User: The target is transcription initiation factor TFIIIB: MKKSGKCPKCGSDNILFIPGKVGAYGAGNNIPIGLTTLSSILVERYVCCKCGFSEEWVDISDIEKLEKKYGK

The starting antibody Fv is: VH: QVQLVQSGGGVVQPRRSLRLSCAASGFTFSSYDMHWVRQAPGKGLEWVAVIEDESGNKYYADSVKGRFTVSRDNSKNTLYLQMNSLRAEDTSVYYCARIINSFVVNINSPDNSDTWGQGTLVTVSS VL: QPVLTQPPSASGSPGQRVTISCSGSSSYIGSGGINWYQQLPGTAPKLLIYSIKFRASGVPDRFSGSKSGTSASLAISGLQSEDEAVYYCAAQTDDPTEPVVFGGGTKLTVL

Computed backbone of the complex, before any changes:
Amino acid sequence: MKKSGKCPKCGSDNILFIPGKVGAYGAGNNIPIGLTTLSSILVERYVCCKCGFSEEWVDISDIEKLEKKYGK
Amino acid sequence: QVQLVQSGGGVVQPRRSLRLSCAASGFTFSSYDMHWVRQAPGKGLEWVAVIEDESGNKYYADSVKGRFTVSRDNSKNTLYLQMNSLRAEDTSVYYCARIINSFVVNINSPDNSDTWGQGTLVTVSS
Amino acid sequence: QPVLTQPPSASGSPGQRVTISCSGSSSYIGSGGINWYQQLPGTAPKLLIYSIKFRASGVPDRFSGSKSGTSASLAISGLQSEDEAVYYCAAQTDDPTEPVVFGGGTKLTVL
Repeated sequence: MKKSGKCPKCGSDNILFIPGKVGAYGAGNNIPIGLTTLSSILVERYVCCKCGFSEEWVDISDIEKLEKKYGK
Repeated sequence: QVQLVQSGGGVVQPRRSLRLSCAASGFTFSSYDMHWVRQAPGKGLEWVAVIEDESGNKYYADSVKGRFTVSRDNSKNTLYLQMNSLRAEDTSVYYCARIINSFVVNINSPDNSDTWGQGTLVTVSS
Repeated sequence: QPVLTQPPSASGSPGQRVTISCSGSSSYIGSGGINWYQQLPGTAPKLLIYSIKFRASGVPDRFSGSKSGTSASLAISGLQSEDEAVYYCAAQTDDPTEPVVFGGGTKLTVL
């Protein structure tokens, strides 16, 4: 979906992108790694409008932070 | 051709009024939120106002609230900005714009762009 | 006093890569609705990048956008003399009373 621009389940090109977000009280698509919203890791979403299949992606540069907090 | 053509600018004295117009063509005007953005000479861009398509709700920057009124006439495909109680700091080039929604985007849509008017200079001077 | 902070100027020679930053609070940069605009002298702003990283129609792939933490970036590779312009970041928010906020702009000079 992210790379191809197409749904891997049905082949549709009717794909929505929703950027990762941190709003008030932690609203939006993110993974908390600390007590403040400034530390949260953004998670972006791709949604197929034809079949509803969706993918979420974390920026590869943020993986180290996730592993430090939750890896073991 | 998607186009926004502006008119109605000029030189006015402080505390006077002026109305700006923005004529749209090449798209379904009534289906889009419409914005006003201004730029003081040698300065950056400042958002001024929006009128929503669905609700018709109007919102304003604090710097103009209570003095400016945005409106639209969908039968004429025209956006307006009524500027009352003008001040020297309102001196700017005023742009009307159809601004893309960047929160939810169809990544393969051919319509993923903005449309901006050419700009209209308003000078508030004694 | 812009809520989105950009360097006032940047420069590079033809063929080089330059990066322009845009920083602000999480309520603006963390909203995800980050656009980049090019403004040539005497003209209206032109959308380059929308939703952080997508190029508007007709924009060359040497323009790219990214975001990390409270900072968004516009990168221009293979710098050309026609890239000399002012570049603005803009944050869109889900607050209808402040739907678009612009950075102060960065004047790019091509040496």

Where do they meet?

Model: Mainly along the target strand from Ile15 to Ile18. In CDR-H3, VH Val105 and Ile107 form backbone hydrogen bonds with target Phe17 and Ile15. VL Phe54 also lies against that phenylalanine, while VL Lys53 reaches target Glu44 and Tyr46. Numbering is sequential along each chain. All structures and effects on binding here are computed predictions, with no experimental test behind them.

User: What happens with VH phenylalanine 103 to aspartate, asparagine 106 to valine and isoleucine 107 to threonine, plus VL serine 51 to alanine?

Model: This ranks lower, so the start remains the working design. Originally, VH Asn106 hydrogen-bonds to target Asn14, and VH Ile107 nestles against target Ile15, Phe17 and Tyr46. Polar threonine may suit that hydrophobic patch poorly, but the variant cannot be placed reliably, and no single change can be blamed.

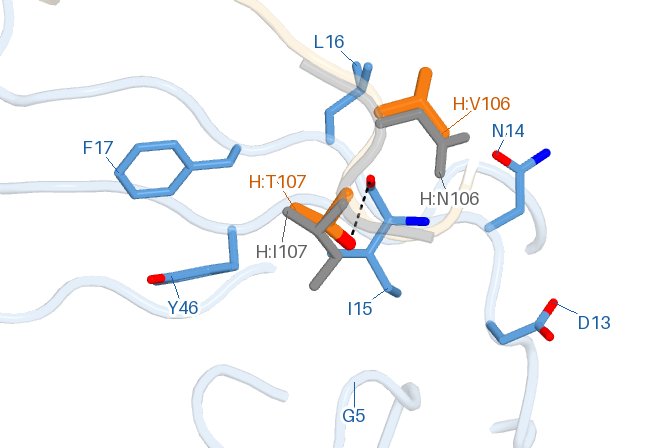
VH isoleucine 107 to threonine and asparagine 106 to valine, with old side chains gray, new ones orange, and target residues including Asn14, Ile15 and Tyr46 blue. Here and below, any dashes link polar atoms that lie close in one sampled model; only those that persist from model to model count as bonds in the text.

User: What about VH valine 105 to phenylalanine?

Model: It ranks about the same and is not kept. The backbone bond to target Phe17 persists, and the new ring rests against that residue. However, VL Ser51 and Lys53 lose their packing there, and Lys53 loses its hydrogen bond to target Tyr46, possibly cancelling the gain.

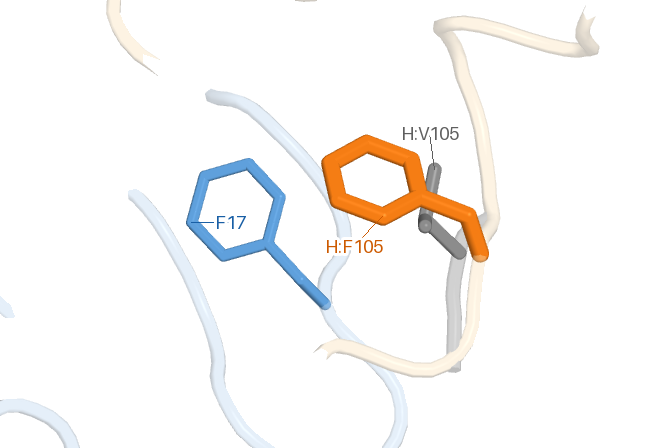
VH valine 105 to phenylalanine, beside target Phe17.

User: And VH phenylalanine 103 to aspartate alone?

Model: This is expected to help, and it enters the working design. The ring only grazes target Phe17, Ile18 and Pro19, whereas aspartate forms a salt bridge with target Lys21. Nearby, VL Tyr28 gains packing against target Gly23 and Ala24, and VL Gly30 loses a backbone bond to target Val22. The benefit may come from pairing charges or from removing a poorly buried ring.

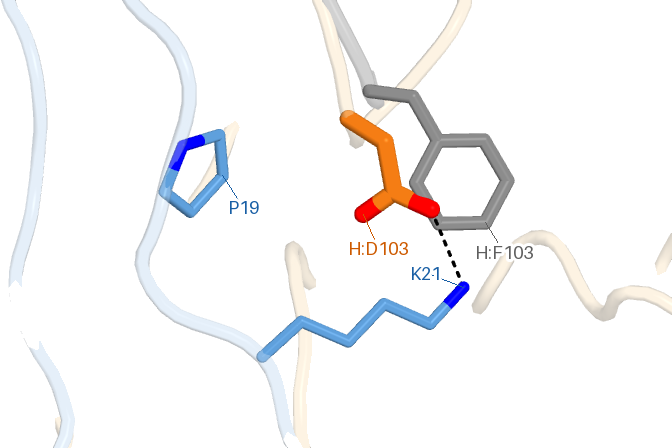
VH phenylalanine 103 to aspartate, with target Pro19 and Lys21.

User: How does VL phenylalanine 54 to tyrosine fare?

Model: It ranks lower and is dropped. The ring still meets target Phe17, adds contact with Pro19 and hydrogen-bonds to Glu44. Other contacts rearrange, with some gained, but VH Val105 and VL Tyr28 lose their packing. Those losses, or the cost of stripping water from the hydroxyl, may outweigh the new bond.

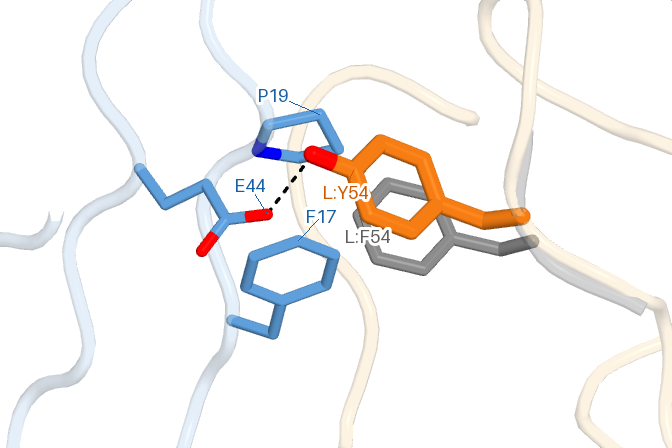
VL phenylalanine 54 to tyrosine near target Phe17, Pro19 and Glu44, with the old binder overlaid on the new pose.

User: What about VH aspartate 103 to serine with VL tyrosine 28 to tryptophan?

Model: The ranking hardly moves, so the working design stands. Serine gives up the salt bridge to target Lys21, and tryptophan loses the tyrosine's contacts with target Gly23 and Ala24, while VL Gly30 regains its backbone bond. This suggests that a small polar residue at VH 103 may matter more than the charge, though the paired changes blur the comparison.

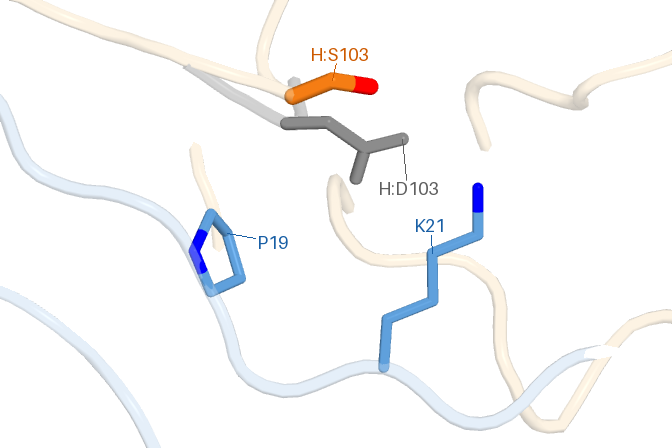
VH aspartate 103 to serine, with target Pro19 and Lys21.

User: And VH valine 105 to phenylalanine with asparagine 106 to tyrosine?

Model: The pair ranks higher, and both are carried forward. VH 105 keeps its backbone bond and packing with target Phe17. VH Tyr106 trades a hydrogen bond to target Asn14 for packing across Asn14, Leu16 and Cys49, while VL Tyr28 and Ser51 lose contacts. Covering that partly hydrophobic surface plausibly explains the gain, although tyrosine is not tested alone.

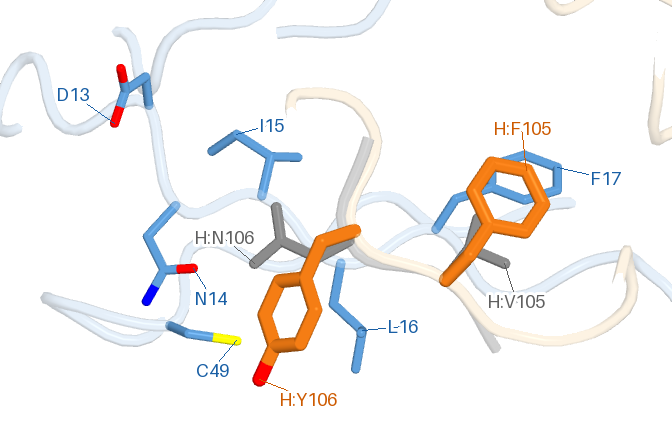
VH valine 105 to phenylalanine and asparagine 106 to tyrosine, with target Asn14, Leu16, Phe17 and Cys49.

User: What comes of VL serine 31 to histidine with phenylalanine 54 to tyrosine?

Model: This step ranks far lower and is discarded. Where serine only brushes the target, histidine lies against Val22 and Gly23 and makes a backbone bond to Val22. VL Tyr54 reaches target Pro19 and Glu44 but leaves Tyr46, and the binder shifts position. The shift may be costly, but the contacts do not clearly explain so large a drop.

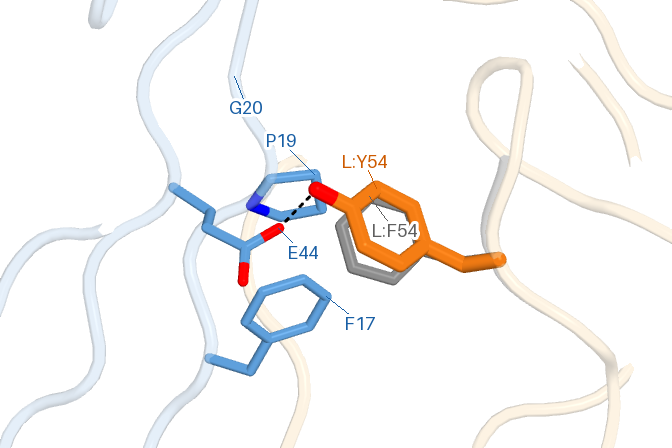
VL phenylalanine 54 to tyrosine near target Phe17, Pro19 and Glu44, with the old binder superimposed on the new pose.

User: And VL lysine 53 to phenylalanine with phenylalanine 54 to glycine?

Model: They are expected to hurt greatly, and neither stays. Removing lysine relieves a close approach to the like-charged target Lys2, but sacrifices the salt bridge to Glu44 and hydrogen bond to Tyr46. The replacement ring meets target Leu42 instead. Glycine has no side chain to cover target Phe17 and Tyr46, so both changes probably contribute.

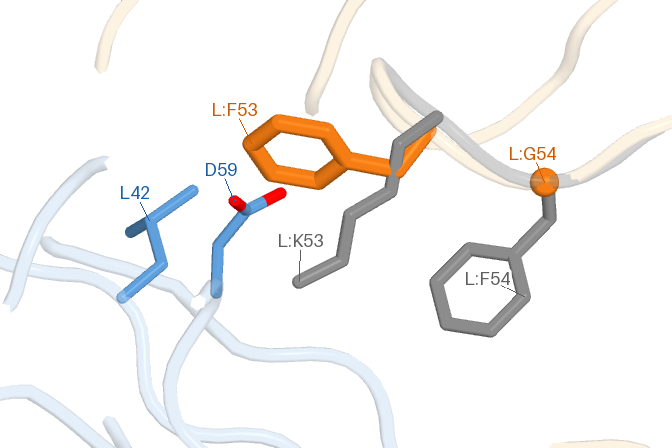
VL lysine 53 to phenylalanine and phenylalanine 54 to glycine near target Leu42 and Asp59, with the old binder overlaid on the new pose.

User: How about VH phenylalanine 105 to valine with tyrosine 106 to alanine?

Model: That ranks lower, so both rings remain. Valine preserves the contacts with target Phe17, but alanine is too short to span target Asn14, Leu16 and Cys49. Despite some added VL contacts, the design falls back, again suggesting that VH Tyr106 supplies useful packing.

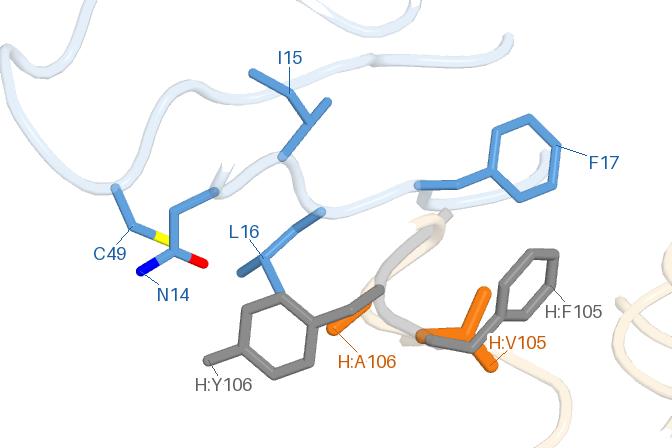
VH phenylalanine 105 to valine and tyrosine 106 to alanine, with target Asn14, Leu16, Phe17 and Cys49.

User: What does VH isoleucine 107 to leucine do?

Model: It ranks far lower, and isoleucine stays. Leucine retains the backbone bond to target Ile15 and the packing against Ile15 and Tyr46, but loses Phe17. These side chains are equal in size and differ in branching, so the patch appears to select for shape as well as hydrophobicity.

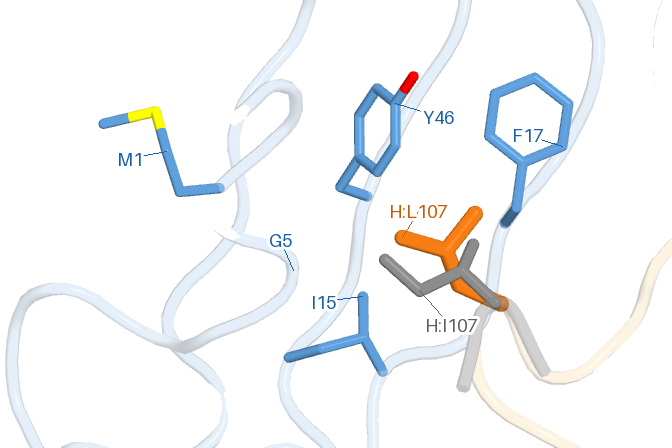
VH isoleucine 107 to leucine, with target Ile15, Phe17 and Tyr46.

User: And VL isoleucine 52 to phenylalanine?

Model: It is expected to make little difference and is left out. Neither side chain holds a lasting contact with the target, although VL Ser31 picks up packing against target Pro19.

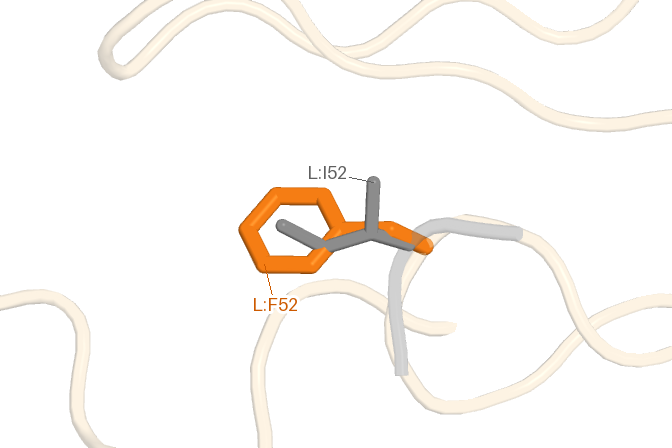
VL isoleucine 52 to phenylalanine, with no target residue near enough to draw.

User: What about VH tyrosine 32 to phenylalanine and isoleucine 100 to phenylalanine, plus VL glycine 30 to arginine and glycine 32 to serine?

Model: Together they rank higher, and all four join the working design. Unlike the glycine it replaces, VL Arg30 engages the target, hydrogen-bonding to the Ser40 backbone and lying against Leu42. VL Lys67 also gains a salt bridge to target Asp59. The other three positions make no consistent target contact before or after. Arginine's long, polar-tipped side chain offers a plausible explanation, but its share is not isolated.

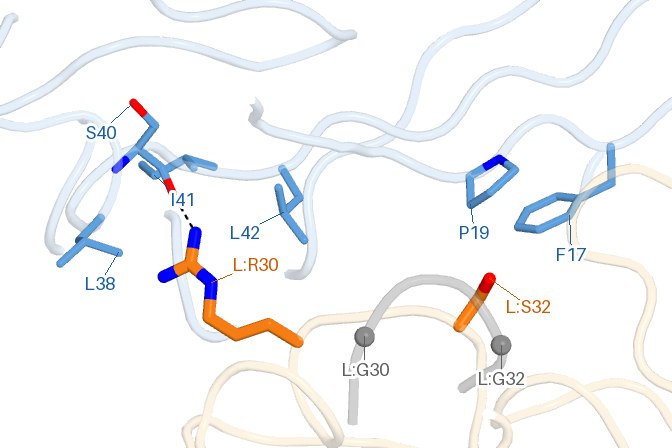
VL glycine 30 to arginine and glycine 32 to serine near target Ser40 and Leu42, with the old binder overlaid on the new pose.

User: How does VH serine 109 to asparagine fare?

Model: It ranks about level, so serine stays. Although it closely follows the CDR-H3 residues that grip the strand, this position does not steadily engage the target with either side chain.

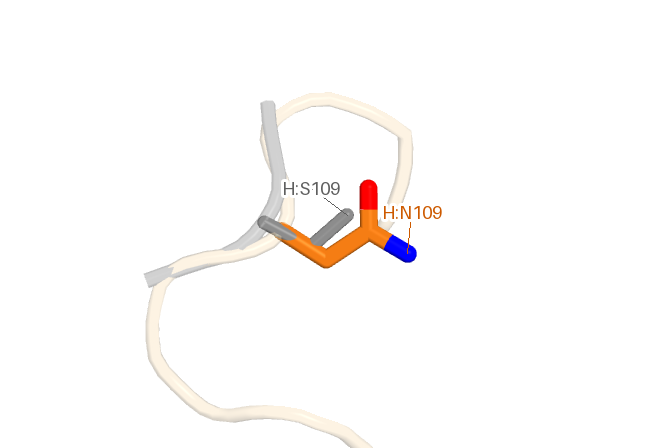
VH serine 109 to asparagine, with no target residue close enough to show.

User: And VH aspartate 103 to tyrosine, phenylalanine 105 to aspartate and tyrosine 106 to leucine, plus VL phenylalanine 54 to tyrosine?

Model: This step ranks far lower and is rejected. No dependable pose emerges, so the new contacts are unknown. The changes remove the charge paired with target Lys21, put a charge where a ring meets target Phe17, and alter two other packing residues. Any of these could contribute.

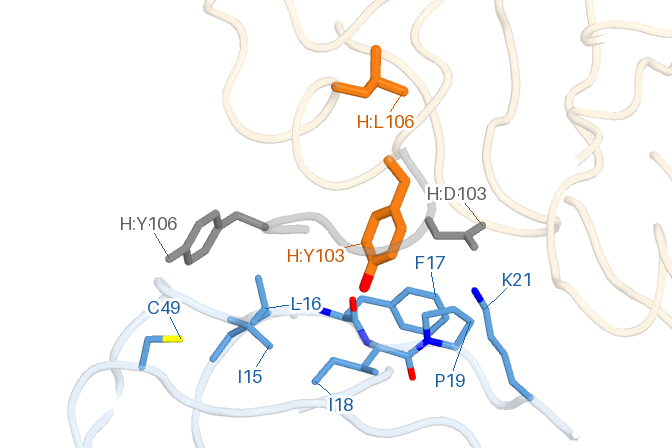
VH aspartate 103 to tyrosine and tyrosine 106 to leucine near target Leu16, Lys21 and Cys49, with the variant overlaid on the earlier pose.

User: What about VL isoleucine 29 to phenylalanine?

Model: The ranking is essentially unchanged, and the change is not adopted. Neither residue maintains contact with the target. VH Asp103 adds packing against target Lys21, and VL Arg30 bonds to the target Thr37 backbone, without evident benefit.

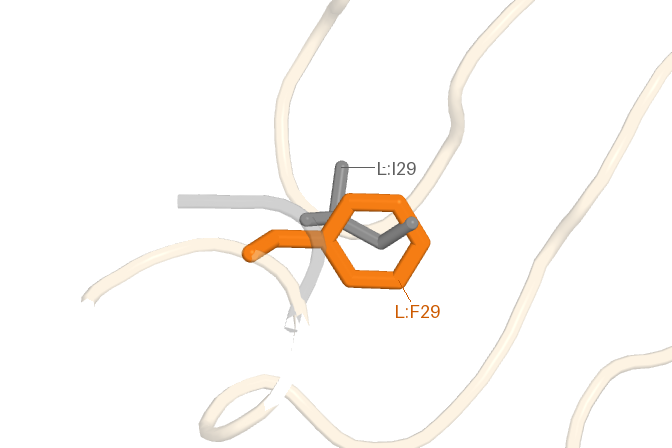
VL isoleucine 29 to phenylalanine, with no target residue within drawing range.

User: Which design ranks highest overall?

Model: The working design, which ranks far higher than the start. It carries VH Phe32, Phe100, Asp103, Phe105 and Tyr106, with VL Arg30 and Ser32: VH: QVQLVQSGGGVVQPRRSLRLSCAASGFTFSSFDMHWVRQAPGKGLEWVAVIEDESGNKYYADSVKGRFTVSRDNSKNTLYLQMNSLRAEDTSVYYCARIFNSDVFYINSPDNSDTWGQGTLVTVSS VL: QPVLTQPPSASGSPGQRVTISCSGSSSYIRSSGINWYQQLPGTAPKLLIYSIKFRASGVPDRFSGSKSGTSASLAISGLQSEDEAVYYCAAQTDDPTEPVVFGGGTKLTVL

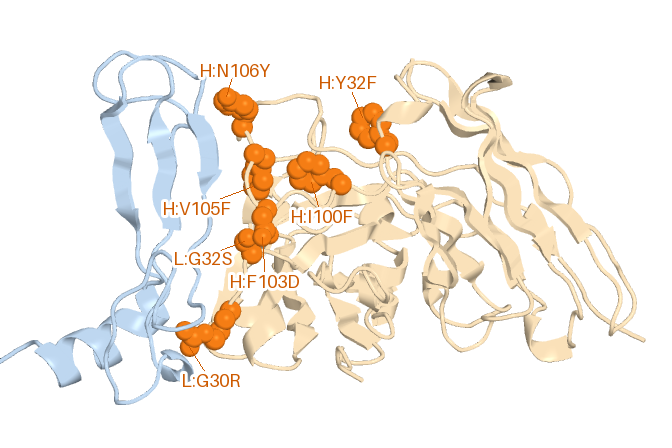
The whole final complex, with the target pale blue, the binder pale orange and side chains that differ from the start as orange spheres.

User: What does this target want from a binder?

Model: The predictions favor a CDR-H3 that pairs its backbone with target Ile15 and Phe17 and covers the surrounding surface. That means isoleucine at VH 107, tyrosine at 106, and phenylalanine or valine at 105. VH 103 suits a small polar residue, with aspartate able to pair with target Lys21. VH Val104 and Asn108 add packing and hydrogen bonds, respectively, though neither is varied.

In VL, they favor Lys53 facing target Glu44 and Tyr46, Phe54 against target Phe17 and Tyr46, and possibly Arg30 reaching target Ser40 and Leu42. They argue against trimming VH 106 to alanine or giving up the VL Lys53 and Phe54 pair. Even conservative swaps around target Phe17, namely leucine at VH 107 and tyrosine at VL 54, are expected to hurt.